Nanobody substitutions against archaeal ribosomal protein uS9

The target is the archaeal small ribosomal subunit protein uS9: MVIETSGARKTAVARATIREGKGRIRINGVPIEIYQPELAKLKMMEPVMLAGDKISKIDISVNMRGGGVIGQAEAARTAISRALVDFFKDQDLEKTFKEYDRALLVNDVRKKLPKKPGGTGARKKKQKSYR

The starting binder is a nanobody (VHH): EVQLVESGGGLVQPGRSLTLSCAASGFTVSDYMMGWYRQAPGKQRELVAAIKRTYIILADSVKGRFTISRDNAKNSIYLQMNSLRPEDTALYYCARVKILSRVNDADVWGQGTQVTVSS

The predicted pose of the binder on its target:
Amino acid sequence: MVIETSGARKTAVARATIREGKGRIRINGVPIEIYQPELAKLKMMEPVMLAGDKISKIDISVNMRGGGVIGQAEAARTAISRALVDFFKDQDLEKTFKEYDRALLVNDVRKKLPKKPGGTGARKKKQKSYR
Amino acid sequence: EVQLVESGGGLVQPGRSLTLSCAASGFTVSDYMMGWYRQAPGKQRELVAAIKRTYIILADSVKGRFTISRDNAKNSIYLQMNSLRPEDTALYYCARVKILSRVNDADVWGQGTQVTVSS
Repeated sequence: MVIETSGARKTAVARATIREGKGRIRINGVPIEIYQPELAKLKMMEPVMLAGDKISKIDISVNMRGGGVIGQAEAARTAISRALVDFFKDQDLEKTFKEYDRALLVNDVRKKLPKKPGGTGARKKKQKSYR
Repeated sequence: EVQLVESGGGLVQPGRSLTLSCAASGFTVSDYMMGWYRQAPGKQRELVAAIKRTYIILADSVKGRFTISRDNAKNSIYLQMNSLRPEDTALYYCARVKILSRVNDADVWGQGTQVTVSS
């Protein structure tokens, strides 16, 4: 079983692929344990640490592009978090992620939408109804 | 009452070793992400090591020299510090980590134990 998920932060995007495995996690081909810079590594490690023993049963590969280094790390941690929840279908893990940081499961979608996404009348009034 | 109590700090020469201990009460350490932080004078507090179940993270500056461990029977975590350097001089804190990537975002802190590495 192979599952793909995604995450985004500003202009950075990440795609995570998860499958049965032995706990190997790679970010753009680099093992997460040696990924640089350290702040980026720590951000991406957050869902991994929270998942605990479940990590030993899977492998994750993340491909990131766009944005800055920290934005990529945030996109990646969202992709990883979603991959873990989807693979294990574990409600307790999902609750743990939400209590830890909602950004683990939710992109900031407001920065991805153009001002007039809805066609005719996609002006301030239509954006206001979104609120 | 939830508490963390560190011990084992001291003055040592460069190249020597120390073991820091952190005893927890009021909760079970194996259920949480636990960590060691340090703060040198005039610098920001930084993560040194963290542990949750079998996963360990070490700061890049201490990889290969420091080891974190947990003893569930004693409800304690430890920091083994080998090949100490003057730049390791800091006040070392045990913590129950809340957000790994945020400094000062732990929900329980110990009082700190001073480690001084000097010739």

The site centres on a helical stretch of the target where hydrophobic L42, M45, V48 and M49 lie among charged E38, K41, K43 and E46, with target Y100 and D101 nearby. The nanobody meets it with its three binding loops (CDR1, CDR2 and CDR3) and part of its framework. Numbering is sequential along each chain and follows no antibody scheme. All structures and binding outcomes here are computed, not measured. Each mutant is compared with the reference, the best design so far, which is initially the starting nanobody.

What does R53G in the binder's CDR2 do?

Prediction: The mutant is predicted to bind more tightly and becomes the reference. The arginine only grazes target D53, and glycine makes no lasting contact. Binder K52 also loses its packing against target L50. These contacts do not explain the gain, though glycine may let the loop bend more comfortably.

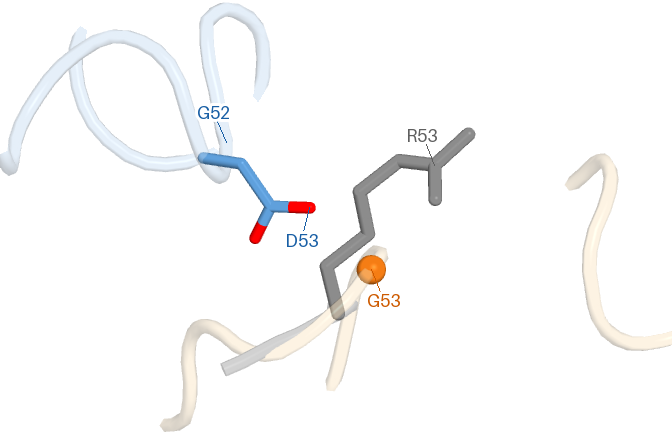
R53G is shown near target G52 and D53, with the old side chain gray, the new residue orange and the target's residues blue. Throughout, dashed lines are the polar contacts of just the one model drawn; the text follows the consensus of the predictions, so the two can differ.

How does I99W in CDR3 fare?

Prediction: It is a far poorer predicted binder, so isoleucine stays. Binder I99 rests against target Y100, whereas the mutant cannot be placed reliably on the target. A broad, rigid ring may be hard to accommodate here.

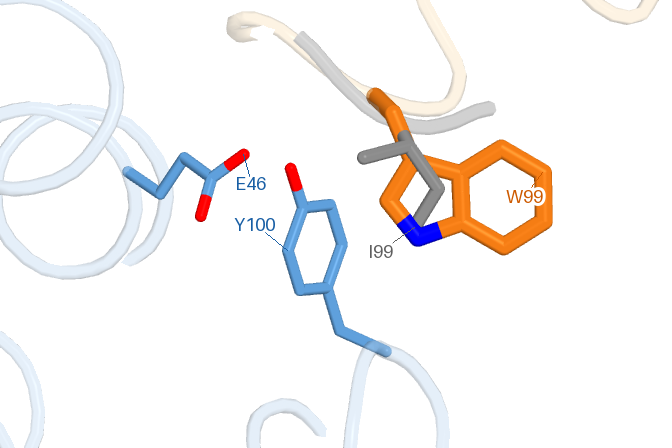
I99W is shown with target E46 and Y100.

What follows from combining K52E in CDR2 with S101A in CDR3?

Prediction: The pair is predicted to be strongly deleterious and is dropped. In the reference, binder K52 lies against target M49, while binder S101 touches target L42 and K43 and hydrogen bonds to E46 through both backbone and side chain. The mutant has no dependable binding geometry. Either the charge reversal or the missing hydroxyl could be responsible.

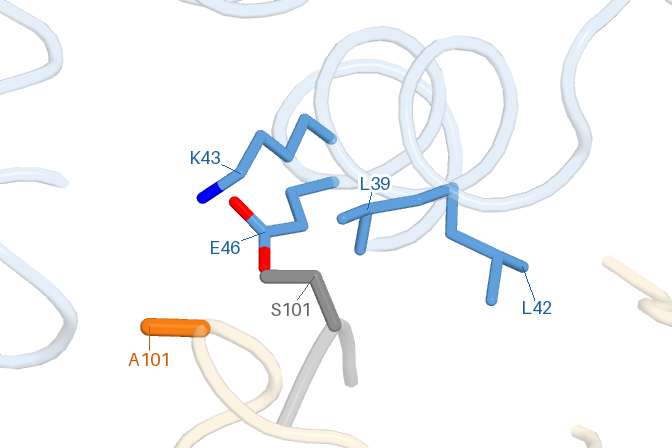
S101A is overlaid on the reference pose beside target L39, L42, K43 and E46.

What about S101R alone?

Prediction: This mutant is predicted to bind much more weakly, and serine remains. Arginine forms salt bridges with target E46 and D101, but gives up serine's backbone hydrogen bond to E46 and its contact with L42. It also brings positive charge close to target K43 and R77. Repulsion and bulk plausibly outweigh the new salt bridges.

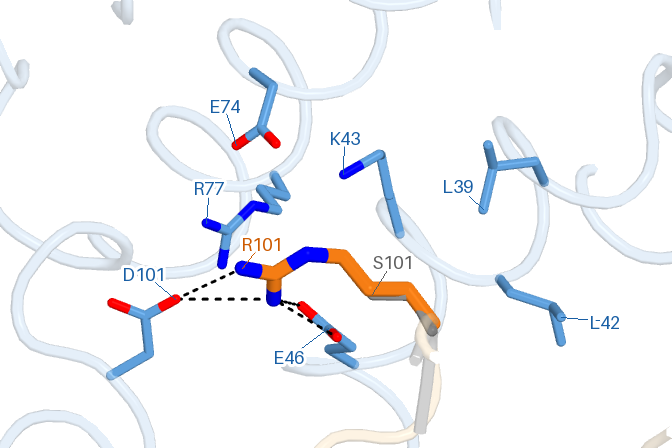
S101R is shown among target residues including K43, E46, R77 and D101.

How do Y55W in CDR2 and S101T in CDR3 perform together?

Prediction: The double mutant is predicted to bind worse and is set aside. Binder Y55 contacts target M45, V48, M49 and I55; tryptophan loses M49 and reaches I25 and E33. Threonine keeps a hydrogen bond to target E46, though not the backbone one. Elsewhere, binder T54 loses its hydrogen bond to target D53, and binder L100 leaves target L42. This pair alone cannot show which substitution is costly.

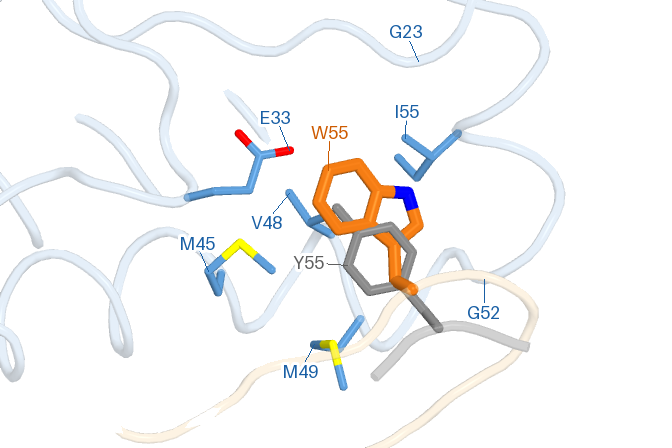
Y55W is shown with target residues including E33, M45, V48, M49 and I55.

What does S101T do by itself?

Prediction: It is predicted to be neutral, and the reference is unchanged. Threonine's hydroxyl still bonds to target E46, and added packing against target L39 and E46 may offset the lost backbone bond and the lost contact between binder L100 and target L42. By inference, Y55W is the likely liability in the preceding pair.

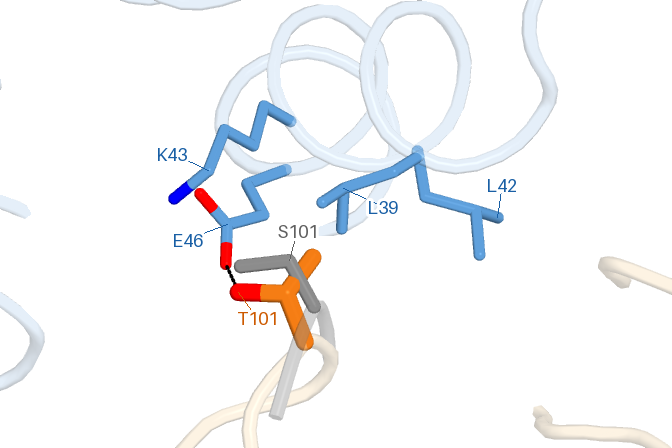
S101T is shown beside target L39, L42, K43 and E46.

How does the binder respond to K98D in CDR3?

Prediction: It is predicted to bind far worse, so lysine is retained. Binder K98 only brushes target Y100, and the mutant yields no trustworthy complex. So slight a contact does not explain the loss; the charge reversal may disturb the loop's shape.

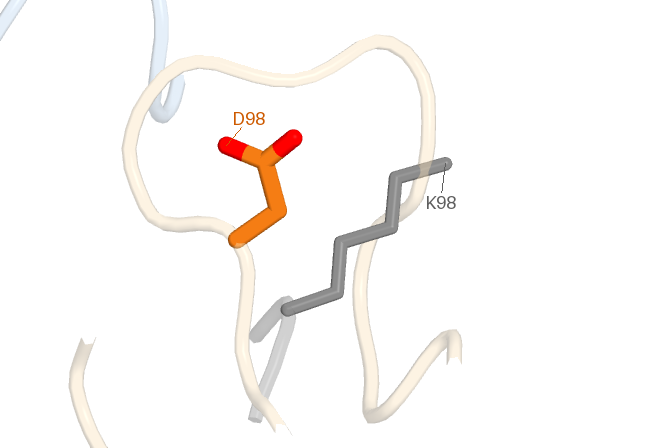
K98D is overlaid on the reference pose, with no target residue near enough to draw.

What is the effect of M33W in CDR1?

Prediction: Much weaker binding is predicted, and methionine stays. Both side chains touch target M49. With tryptophan, however, binder L47, K52 and T54 lose their respective contacts with target L42, M49 and D53. CDR3 gains contacts with target D101, but binder R102 nears the like charge of target R77. The large ring appears to shift the whole interface.

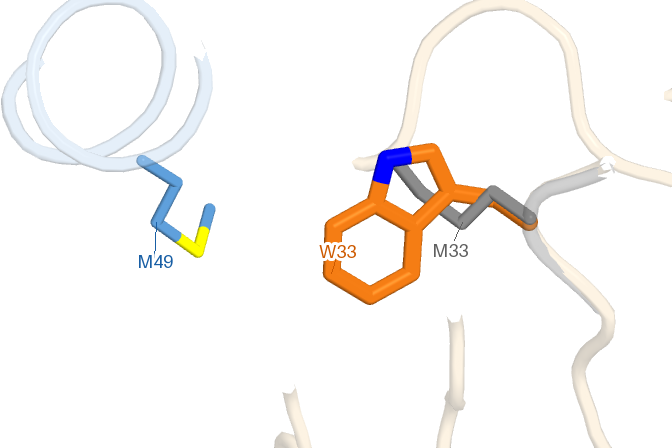
M33W is shown at target M49, with the reference binder overlaid on the mutant's pose.

What happens with A59N in CDR2 plus L100N in CDR3?

Prediction: The result is a much poorer predicted binder, which is discarded. Binder A59 hardly meets target E38, whereas binder L100 nestles against target L42 and E46 and makes a backbone hydrogen bond to target Y100. The mutant's placement is uncertain. Losing leucine's hydrophobic packing is a plausible cause, but neither substitution is tested alone.

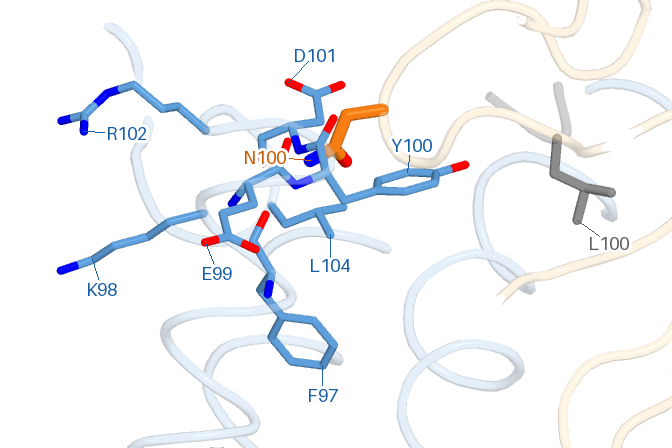
L100N is overlaid on the reference pose near target residues including Y100 and D101.

Does A59S change anything?

Prediction: Predicted binding is about the same, so alanine is kept. Both residues merely skim target E38, suggesting that the added hydroxyl finds no useful partner.

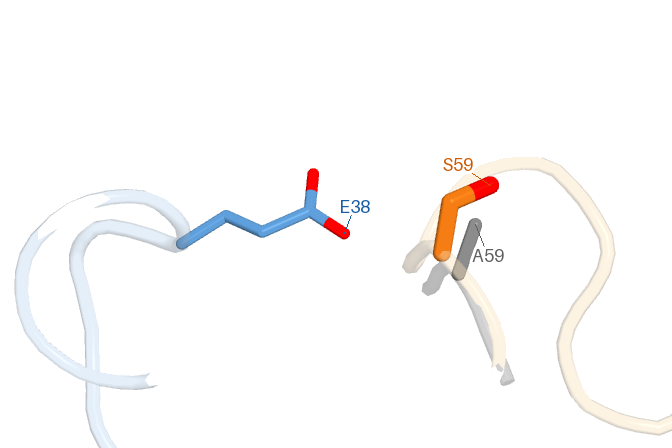
A59S is shown next to target E38.

And V97I in CDR3?

Prediction: The substitution is predicted to be neutral and is not adopted. Neither residue holds a steady contact with the target, which fits an extra methyl group making little difference.

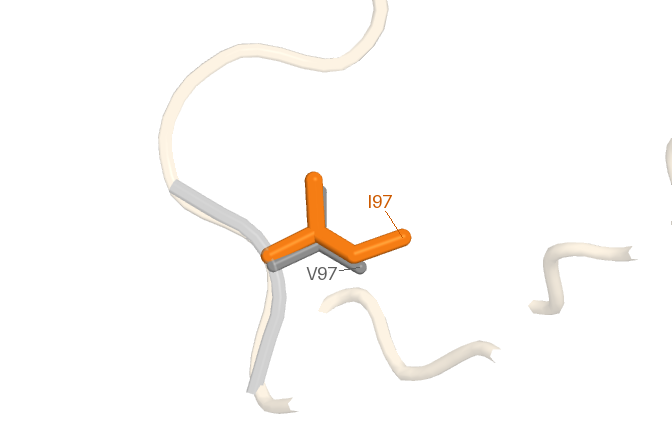
V97I is shown with no target residue close enough to draw.

How does I99V in CDR3 compare with the reference?

Prediction: The mutant is predicted to bind more weakly, and the reference stands. Valine contacts target Y100 just as isoleucine does. The partner is unchanged, but the shorter side chain may cover less of its aromatic ring.

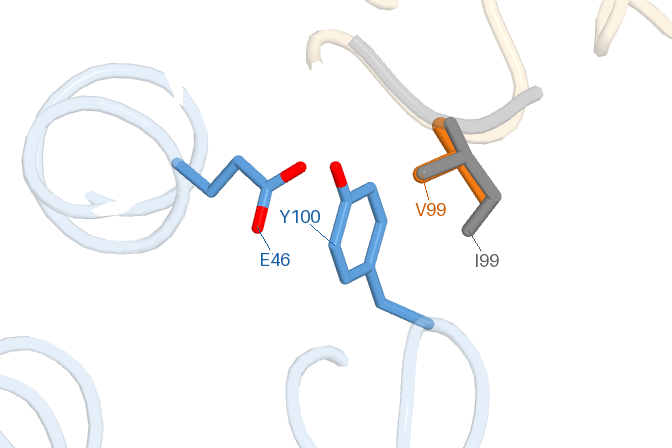
I99V is shown with target E46 and Y100.

What comes of pairing I57T in CDR2 with I99R in CDR3?

Prediction: The pair is predicted to be beneficial, and both substitutions enter the reference. At binder position 57, threonine keeps target M49 but gives up L42 and M45. Arginine at 99 preserves the packing against target Y100, adds a hydrogen bond to its backbone, and lies against target D101, forming a salt bridge. Hydrogen bonds also appear from binder Y55 to target E33 and from the binder L58 backbone to target K41. Arginine's flexible stem and charged tip seem well suited to an aromatic residue beside an acidic one, although the credit cannot be divided between the substitutions.

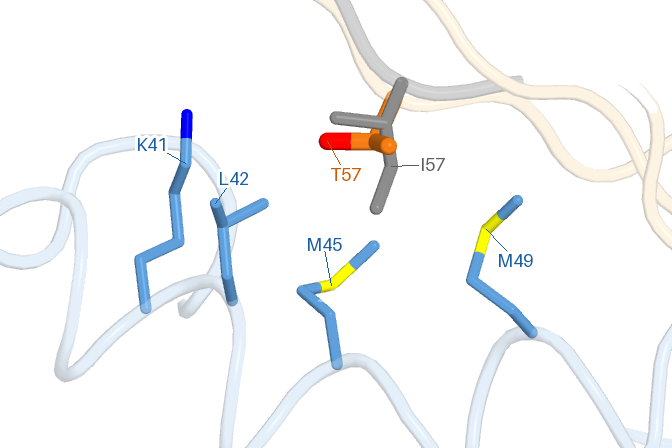
I57T is shown with target K41, L42, M45 and M49.

How does A50K in CDR2 fare alongside S101I in CDR3?

Prediction: This combination is predicted to bind far more weakly and is dropped. Binder A50 scarcely reaches target M49, binder S101 hydrogen bonds to target E46, and the mutant settles into no reliable arrangement. Lysine adds bulk and charge near a hydrophobic residue, while isoleucine removes a hydroxyl; either could matter.

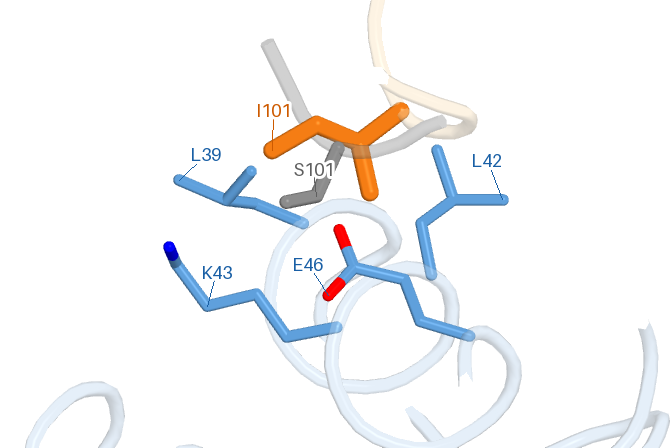
S101I is shown beside target L39, L42, K43 and E46.

What does A50L do on its own?

Prediction: It is predicted to be strongly deleterious, so alanine remains. Leucine, like alanine, makes only glancing contact with target M49. Binder T54 and T57 gain some packing, but hydrogen bonds from binder Y55, L58 and D60 to target E33, K41 and E38, respectively, disappear. Position 50 probably needs to be small for its neighbours to sit properly.

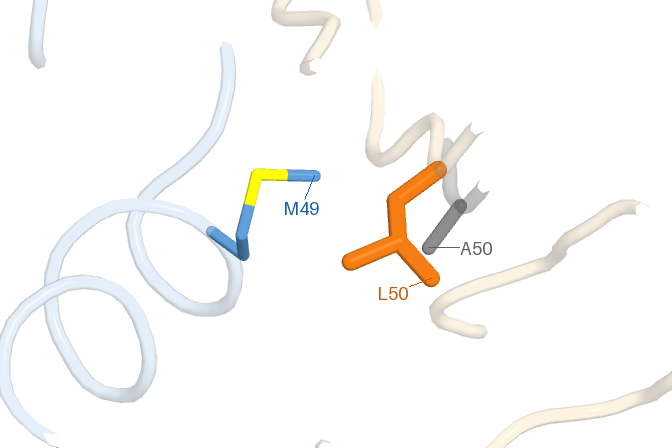
A50L is shown near target M49.

What is the effect of Y55V in CDR2?

Prediction: The mutant is a far better predicted binder and becomes the reference. Valine gives up tyrosine's hydrogen bond to target E33 and its contact with M45, keeps target V48, M49 and I55, and adds G52. Taken with the tryptophan result, this suggests that a compact hydrophobic side chain fits this patch more snugly than an aromatic ring.

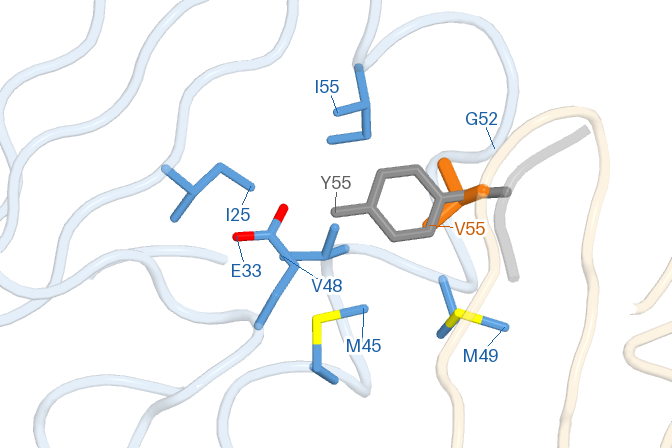
Y55V is shown with target residues including E33, V48, M49, G52 and I55.

What happens when I51V in CDR2 accompanies S101D in CDR3?

Prediction: The pair is predicted to bind worse and is not kept. Either residue at binder position 51 only grazes target M49. Aspartate keeps the backbone hydrogen bond to target E46 and gains a salt bridge with K43, but loses L42 and replaces the hydroxyl bond to E46 with a like charge. Binder R99 loses its bond to the target Y100 backbone, pairs with target E46 and approaches target R77. Repulsion between the two acids is a reasonable explanation, though S101D is not isolated.

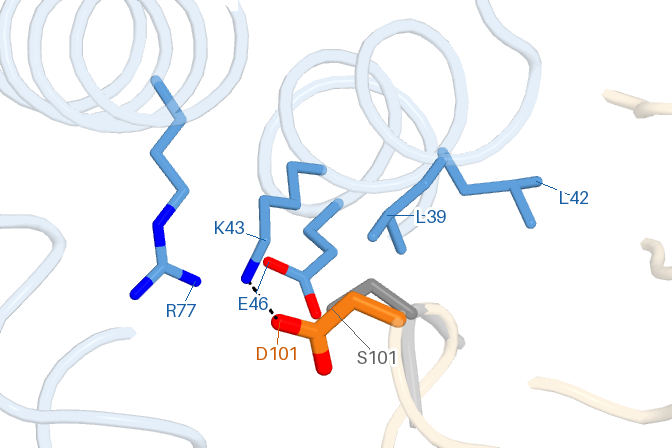
S101D is shown with target L39, L42, K43, E46 and R77.

The best design overall carries R53G, Y55V, I57T and I99R. It is predicted to bind much more tightly than the starting nanobody, and its interface is modelled with confidence.

Its sequence is: EVQLVESGGGLVQPGRSLTLSCAASGFTVSDYMMGWYRQAPGKQRELVAAIKGTVITLADSVKGRFTISRDNAKNSIYLQMNSLRPEDTALYYCARVKRLSRVNDADVWGQGTQVTVSS

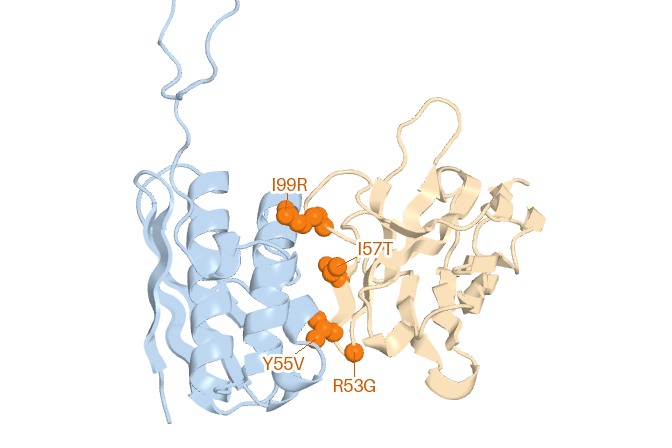
The whole final complex is shown with the target pale blue, the binder pale orange and the side chains that differ from the start as orange spheres.

Against this target, the predictions favor covering the hydrophobic helix face with side chains of modest bulk. Compact V55 on the binder fits against target V48, M49, G52 and I55. Binder M33, K52 and T57 gather around target M49, and binder L47 and L100 cover target L42. Nearby, the predictions prefer a small residue at binder position 50 and glycine over arginine at 53.

Around that core, they favor matched polar groups. Binder position 101 suits a small hydroxyl side chain, serine or threonine, facing target E46. Arginine at 99, favored together with T57, spans target Y100 and D101. Binder T54 bonds to target D53, and framework D60 engages target Q36, E38 and K41, although neither binder position is varied. The predictions argue against tryptophan at binder positions 33, 99 and probably 55, valine at 99, added bulk at 50 and aspartate at 98. They also disfavor arginine and probably aspartate at 101, where target K43 and E46 give either charge a repelling neighbour.